Side-chain substitutions in a minibinder for an NlpC/P60 domain protein

The starting design was a helical minibinder of 87 residues, set against an NlpC/P60 domain-containing protein from Pseudomonadota. All structures and binding outcomes here were computed, and none was tested experimentally.

Target sequence: MNTRTPALLLAWLALTQLSGCALNPRDSGHAAGARAADHALAVVGSPYRYGGNSPSGFDCSGLVQYSYARAGVRLPHGTEHLWRYSRTVSARELRRGDLVFFDQQGKKSSHVGIYLGRDQFVHAPSSGKQVHVASLANPYWRRYFTAARRLDAD

Starting binder: QLTPEEEAPDALAELWERFIKALKAGELSFSSLPAEKRKFRRKLKKKGASKEFIKMQMKRFRAHRKAVVLIYGGEEAAEELEEDEED

This is the structural model for those sequences.
């Protein structure tokens, strides 16, 4: 007659075993983004290269793809693809690793960087230049800023 | 087999990955950076990199260090580092 007691005990143990990974889902997703930000910072000075996704040369979306790959998250190349794979977040809720998008060419997703905190972001800007840290407090970047977006990749 | 010039971008990225990780763990500090720069220069020399390539890599190392110090140490720390370097 007490057929549910053994099943409830087993289900309860299974839940407690799985909760270790799920105890901090926000921290896990945040941790992957924070690691990606560190990997992007580690390649400051790498030259810009159209279609590039390695320390020998990056374009803007290639830097994001590389940085997240180093953090264990596989992403497509291309700013439009990164837009589709991410969700909008409030600029007030920016965290390290979030994507910052800019409209430099009449499209809201034409340029992308990785947020580092303290209004700083890292990006591969254009031919003849290199991966560097820039500020969202800079009037140029503030003017062209279109979105803060997050990859929930855990 | 890669040349020193071909290996340098990945080698530099690995250096900064390790340093940033150790810095965040409290295992190293910004005071370790002169030694890291010397180690990187010696590695390039041992691999046979040209003097001009080494000079370019040292300039890149300094720009990179400024960015890392700014992010983890703030604007004041980055300004102090620049002034000390110009001596």
């Amino acid at each position: 007659m007490n057929t549910r007691t053994p099943a409830l005990l087993l289900a309860w143990l299974a839940l407690t075993q799985l909760s270790g990974c799920a105890l901090n889902p926000r921290d896990s997703g945040h941790a992957a983004g924070a690691r990606a930000a560190d990997h992007a910072l580690a390649v400051v000075g790498s030259p810009y290269r159209y279609g590039g996704n390695s320390p020998s040369g990056f374009d803007c979306s290639g830097l994001v793809q590389y940085s997240y790959a180093r953090a264990g998250v596989r992403l497509p190349h291309g700013t439009e693809h990164l837009w589709r794979y991410s969700r909008t977040v409030s600029a007030r809720e920016l965290r390290r690793g979030d994507l910052v998008f800019f409209d430099q060419q009449g499209k809201k997703s034409s340029h992308v960087g990785i947020y580092l905190g303290r209004d700083q972001f890292v990006h591969a800007p254009s031919s003849g230049k290199q991966v560097h840290v820039a500020s969202l407090a800079n009037p140029y970047w503030r003017r062209y800023f279109t979105a803060a977006r997050r990859l929930d990749a855990d | 087999q890669l040349t020193p010039e071909e290996e340098a971008p990945d080698a530099l990225a690995e250096l900064w990955e390790r340093f940033i990780k150790a810095l965040k763990a409290g295992e190293l500090s910004f005071s370790s950076l002169p030694a890291e720069k010397r180690k990187f220069r010696r590695k390039l020399k041992k691999k046979g990199a040209s003097k001009e390539f080494i000079k370019m890599q040292m300039k890149r190392f300094r720009a990179h260090r400024k960015a890392v110090v700014l992010i983890y140490g703030g604007e004041e720390a980055a300004e102090e580092l620049e002034e000390d370097e110009e001596d």

The binder presented helices 1 and 3 to a target helix bearing D38, H39, L41 and A42, and to neighbouring loops and strands. On helix 1, P9 and A13 lay against target P55, W16 and I20 covered A42, and E17 and K24 formed salt bridges with target R70 and D38, respectively. On helix 3, R60 hydrogen-bonded to target S46 and H64 to the target backbone, while V68, I71 and Y72 surrounded L41. Each variant was built on the working design, the best so far, and compared with it.

Variant 1. W16F, A67N and L70K severely compromised predicted affinity. No reliable pose emerged, so the new contacts were unknown. Binder W16 had rested on target A42 and A67 on V44, while L70 only grazed Q120. A smaller ring and a polar amide may have covered those nonpolar residues poorly.

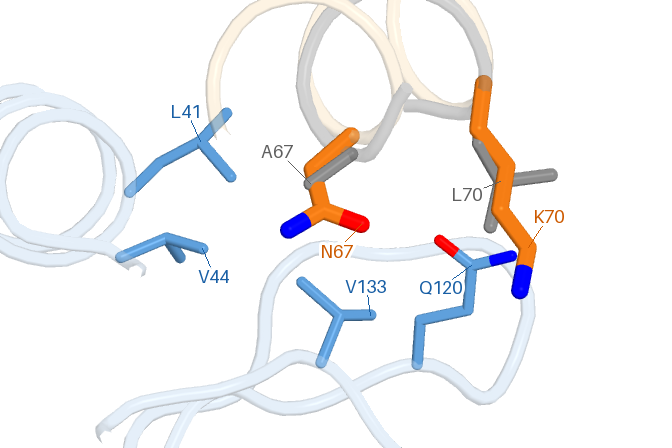
A67N and L70K near target L41, V44, Q120 and V133, with old side chains gray, new ones orange and target residues blue. Dashes in these pictures mark polar contacts in a single prediction; the text goes by what most predictions agree on, which may be fewer bonds.

Variant 2. E17K, R60E and I71V left the working design much the better predicted binder, and the variant could not be placed with confidence. The charge reversals altered residues that had bonded to target H39, R70 and S46, and valine shortened a side chain touching L41, L116 and Q120. Any of these could have hurt.

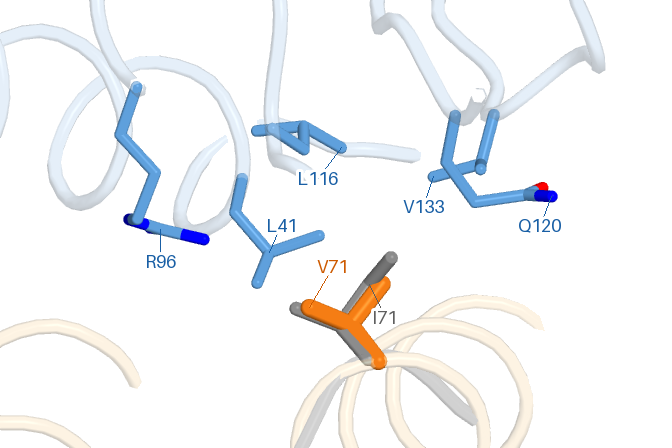
I71V, overlaid on the earlier pose, near target L41, L116 and Q120.

Variant 3. With A13L, I71V and Y72W, the binder appeared in the model to underperform the working design. The pose shifted, and L13 met target D38 and H39 instead of P55. V71 traded its packing for a backbone hydrogen bond to target R118, while W72 kept none of tyrosine's contacts with D38, L41 and R96. The bulkier residues may not have fitted the original arrangement.

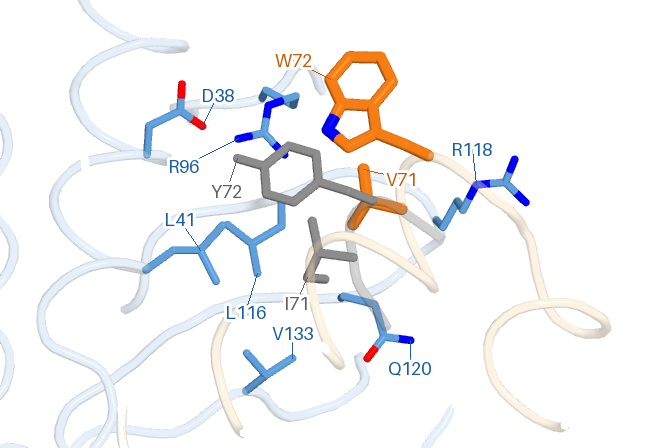
I71V and Y72W near target D38, L41, R96 and R118.

Variant 4. For H64Y, A67K and Y72F, predicted affinity fell sharply, with no dependable pose. Binder H64 had hydrogen-bonded to the backbone of target L41, A42 and V44, and A67 had sat against V44. Tyrosine and lysine may have crowded this close approach, though the loss of Y72's hydroxyl could not be assessed separately.

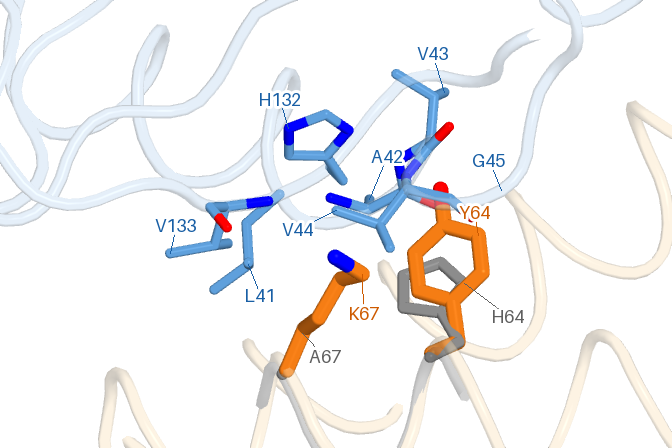
H64Y and A67K, overlaid on the earlier pose, near target L41, A42 and V44.

Variant 5. E17Q, H64N and Y72F gave a far better predicted binder, which became the working design. Q17 still touched target H39, but without glutamate's hydrogen bond or salt bridge. N64 kept the hydrogen bond to the A42 backbone and the packing on V44. F72 stayed against L41 but no longer bonded to D38 or R96. Polar groups pay a price for leaving water, so shedding some may have helped, but the contacts alone did not explain the gain or single out a substitution.

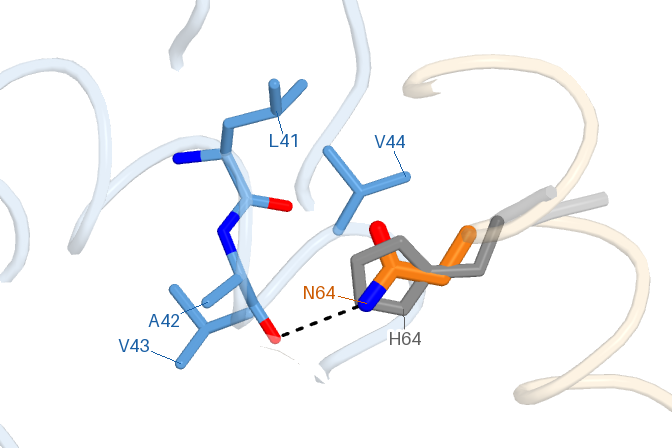
H64N beside target L41, A42, V43 and V44.

Variant 6. Carrying A13L, V68M and F72L, the binder was predicted to fall far behind the working design. M68 still met target L41, but L72 left it for a backbone hydrogen bond to R118. As in variant 3, L13 moved to target D38 and H39 and binder W16 lost A42, suggesting that leucine at 13 displaced helix 1.

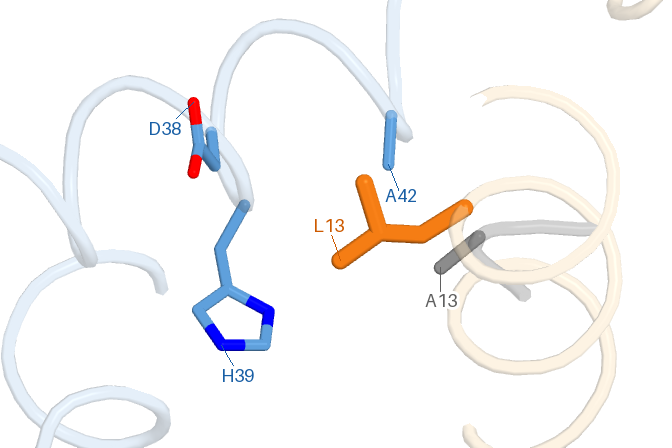
A13L near target D38, H39 and A42, with the old binder overlaid on the new pose.

Variant 7. V68F, I71L and F72Q greatly lowered expected affinity. F68 and L71 preserved their predecessors' packing, and L71 added a backbone hydrogen bond to target R118. Q72, however, had no lasting contact. Taking the aromatic ring away from target L41 was a plausible cause, though not an isolated one.

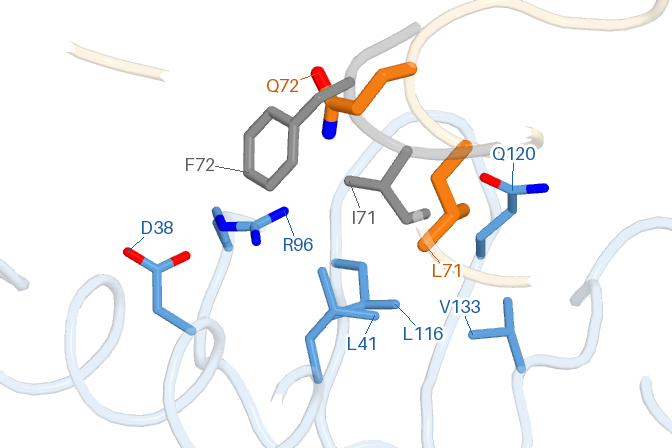
I71L and F72Q near target L41, L116 and Q120.

Variant 8. After N64E, L70F and F72L, the working design remained far ahead in predicted binding, and the variant's pose was uncertain. Binder L70 had touched target V133, F72 had covered L41, and N64 had bonded to the A42 backbone. Glutamate cannot donate a hydrogen bond to a backbone carbonyl, which may have mattered.

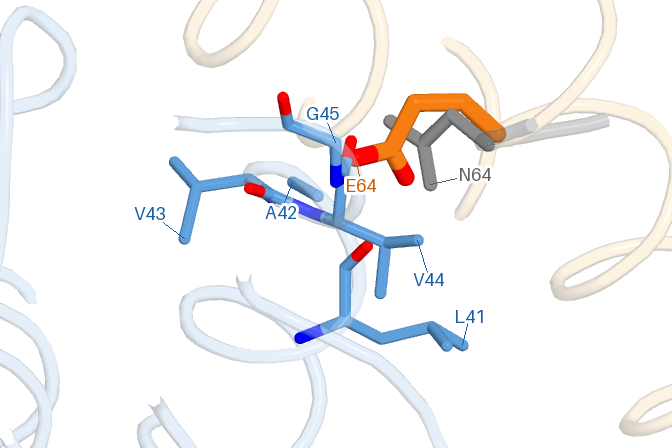
N64E, overlaid on the earlier pose, near target A42, V43 and V44.

Variant 9. With P9K, R60M and F72Y, modelled binding was much weaker. K9 brought a positive charge near target R49, where repulsion was likely. M60 lost arginine's hydrogen bonds to target S46 and the P55 backbone, along with its packing. Y72 regained a hydrogen bond to D38, which did not rescue the combination.

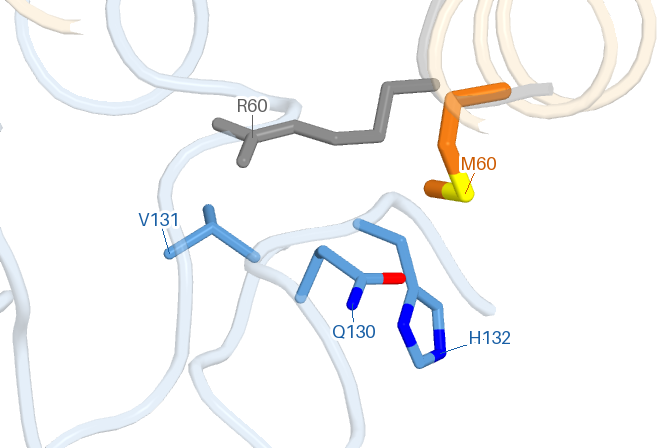
R60M with target Q130, V131 and H132, the old binder overlaid on the new pose.

Variant 10. Predicted affinity with A13V, I20L and A63R dropped steeply. V13 added target V43 to its P55 contact, and R63 hydrogen-bonded to Q130, which alanine had only brushed. But L20 kept L41 while losing D38 and A42, and binder P9 left P55 and S56. The new contacts seemed to come at the expense of helix 1's fit.

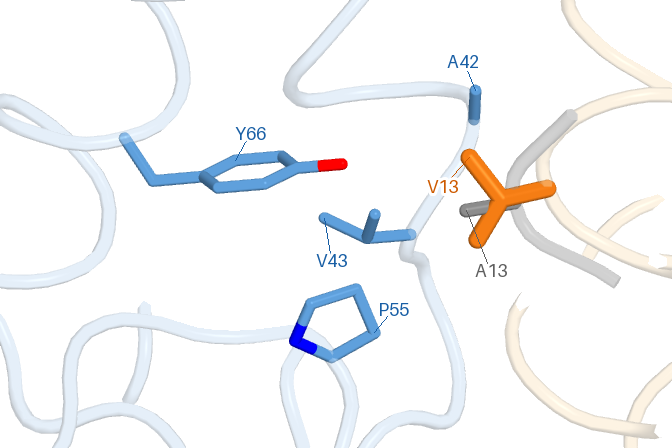
A13V near target A42, V43, P55 and Y66.

Variant 11. L12Q, A67E and I71Y produced a far poorer predicted binder with no trustworthy pose. Binder L12 had made no regular contact, so suspicion fell on placing a charge against nonpolar target V44, or a large ring where I71 had fitted among L41, L116 and Q120.

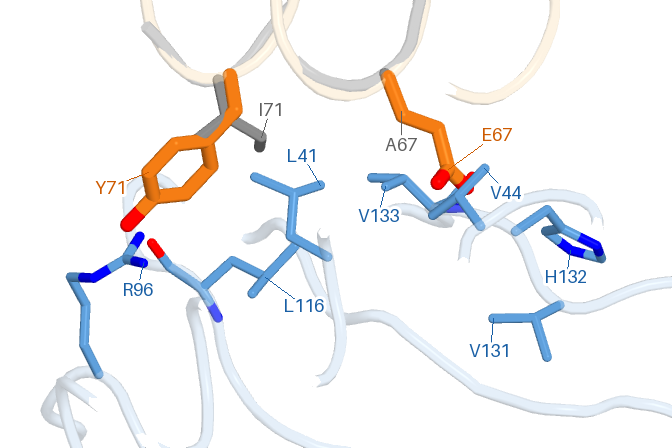
I71Y and A67E, overlaid on the earlier pose, near target L41, V44 and L116.

Variant 12. With W16F, M58F and I71Y, the binder was expected to trail the working design badly, and its placement was unresolved. Binder M58 had been off the interface. W16F and I71Y altered packing on target A42 and L41, and each had appeared in an earlier unplaced variant, so their effects could not be separated.

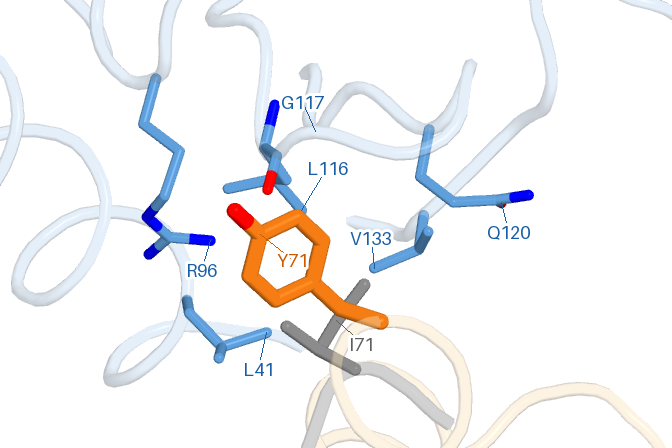
I71Y, overlaid on the earlier pose, near target L41, R96 and L116.

Variant 13. N64R, I71Y and F72M cut computed affinity heavily. Each widened its contacts: R64 added a hydrogen bond to the target V44 backbone, Y71 reached V133, and M72 touched D38 as well as L41. Meanwhile binder I20 lost L41, and R60 lost its hydrogen bonds to S46 and P55. The longer side chains may have disturbed the fit elsewhere.

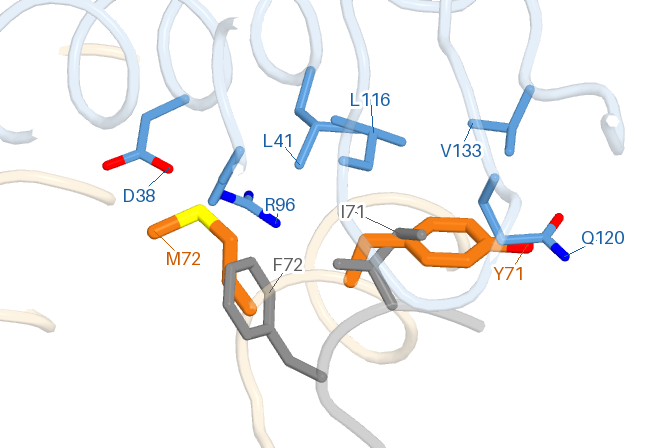
I71Y and F72M near target D38, L41, R96 and V133.

Variant 14. P9E, Q57M and A78L yielded a better predicted binder, and it became the working design. E9 lay against target P55 and S56 as proline had, while binder A13 eased away from P55. Positions 57 and 78 made no sustained target contact before or after. Glutamate might have suited nearby target R49, or the other substitutions might have steadied the binder's helices, but the contacts did not account for the gain.

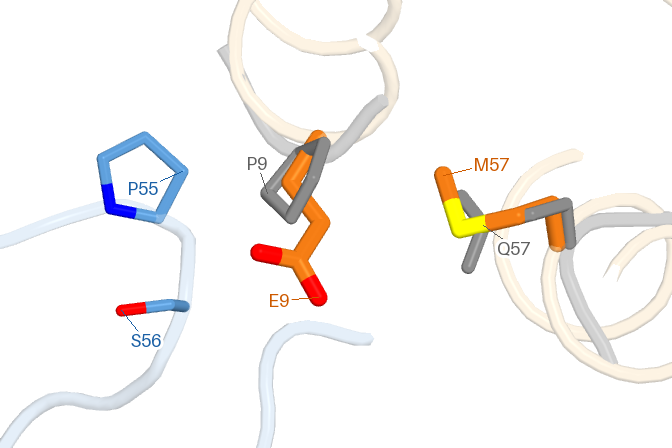
P9E and Q57M with target P55 and S56.

Variant 15. With L12Y, Q17E and N64D, predicted binding fell far short of the working design's, and no convincing pose was found. Binder L12 had only skimmed target A42, and Q17E restored the original charge beside H39. Aspartate matches asparagine's size but lacks its donor group, so the bond to the A42 backbone was probably forfeited.

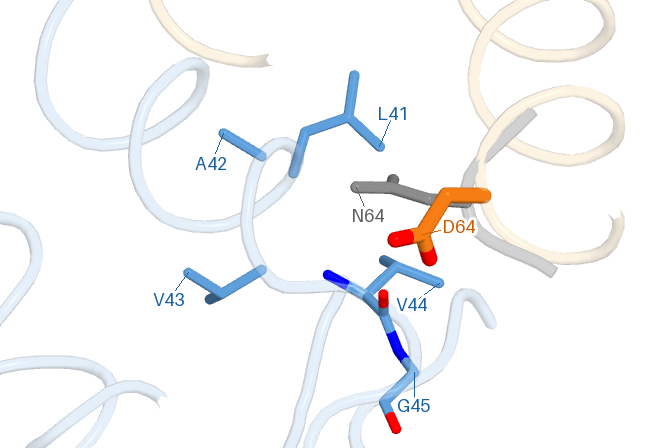
N64D, overlaid on the earlier pose, near target A42, V43 and V44.

Variant 16. E9N, A13S and R60Y reduced expected affinity drastically and left the pose undetermined. Binder E9 had touched target P55 and S56, and A13 only lightly met the surface. Tyrosine was unlikely to reproduce R60's hydrogen bonds to S46 and P55, while asparagine and serine favor helices less than the residues they replaced.

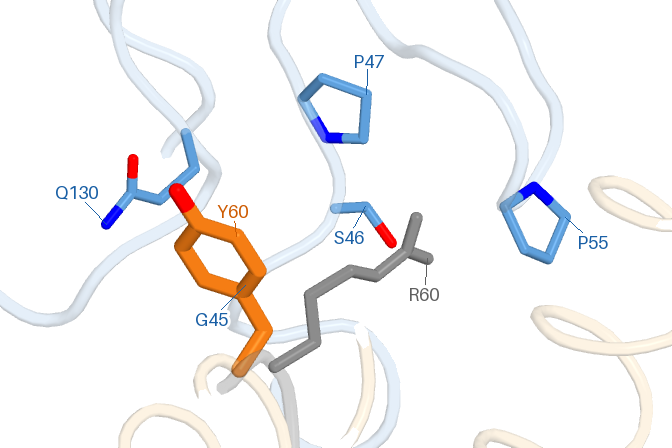
R60Y, overlaid on the earlier pose, near target G45, S46 and P55.

Variant 17. Against E9M, A67M and L70Y, the working design was by far the stronger predicted binder. M9 touched target S46 and P55, M67 moved from V44 to V133, and Y70 settled against Q120, which leucine had only grazed. Binder R60 lost S46 and I20 lost A42, suggesting again that added bulk displaced useful contacts.

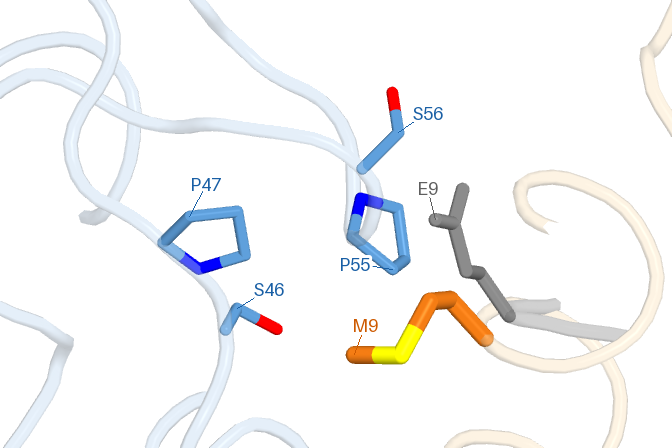
E9M near target S46, P47, P55 and S56.

The best design overall was variant 14, carrying P9E, E17Q, Q57M, H64N, Y72F and A78L. Its interface was modelled with confidence, and it was predicted to bind far better than the starting design.

Final binder: QLTPEEEAEDALAELWQRFIKALKAGELSFSSLPAEKRKFRRKLKKKGASKEFIKMMMKRFRANRKAVVLIFGGEEALEELEEDEED

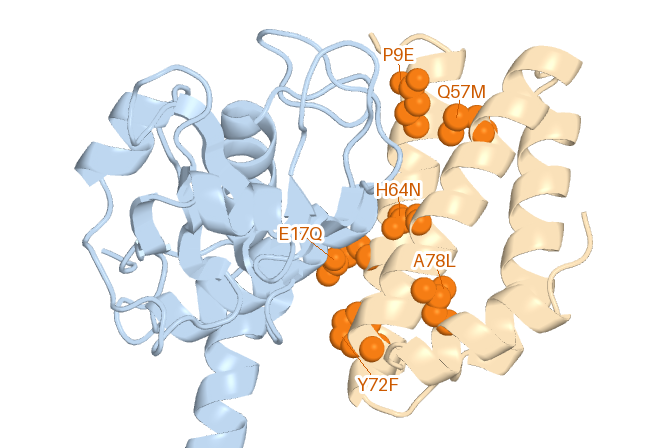
The final complex, with the target pale blue, the binder pale orange and side chains that differ from the start as orange spheres.

The predictions favored a nonpolar cover over target L41 and A42, supplied by binder W16, I20, V68, I71 and F72, with small alanines at 13 and 67. Around it they favored a compact hydrogen-bond donor, N64, for the target's A42 backbone, R60 for S46 and the P55 backbone, neutral Q17 beside H39, and E9 by P55 and S56. Binder K24 paired with target D38 but was never varied.

They argued against acids at binder position 64, lysine at 9, bulk at 13, 67 or 71, and replacing W16, R60 or F72. Because substitutions always came in groups, these preferences remained inferences. Across the variants, extra contacts did not make up for disturbing the fit around target L41, A42 and S46.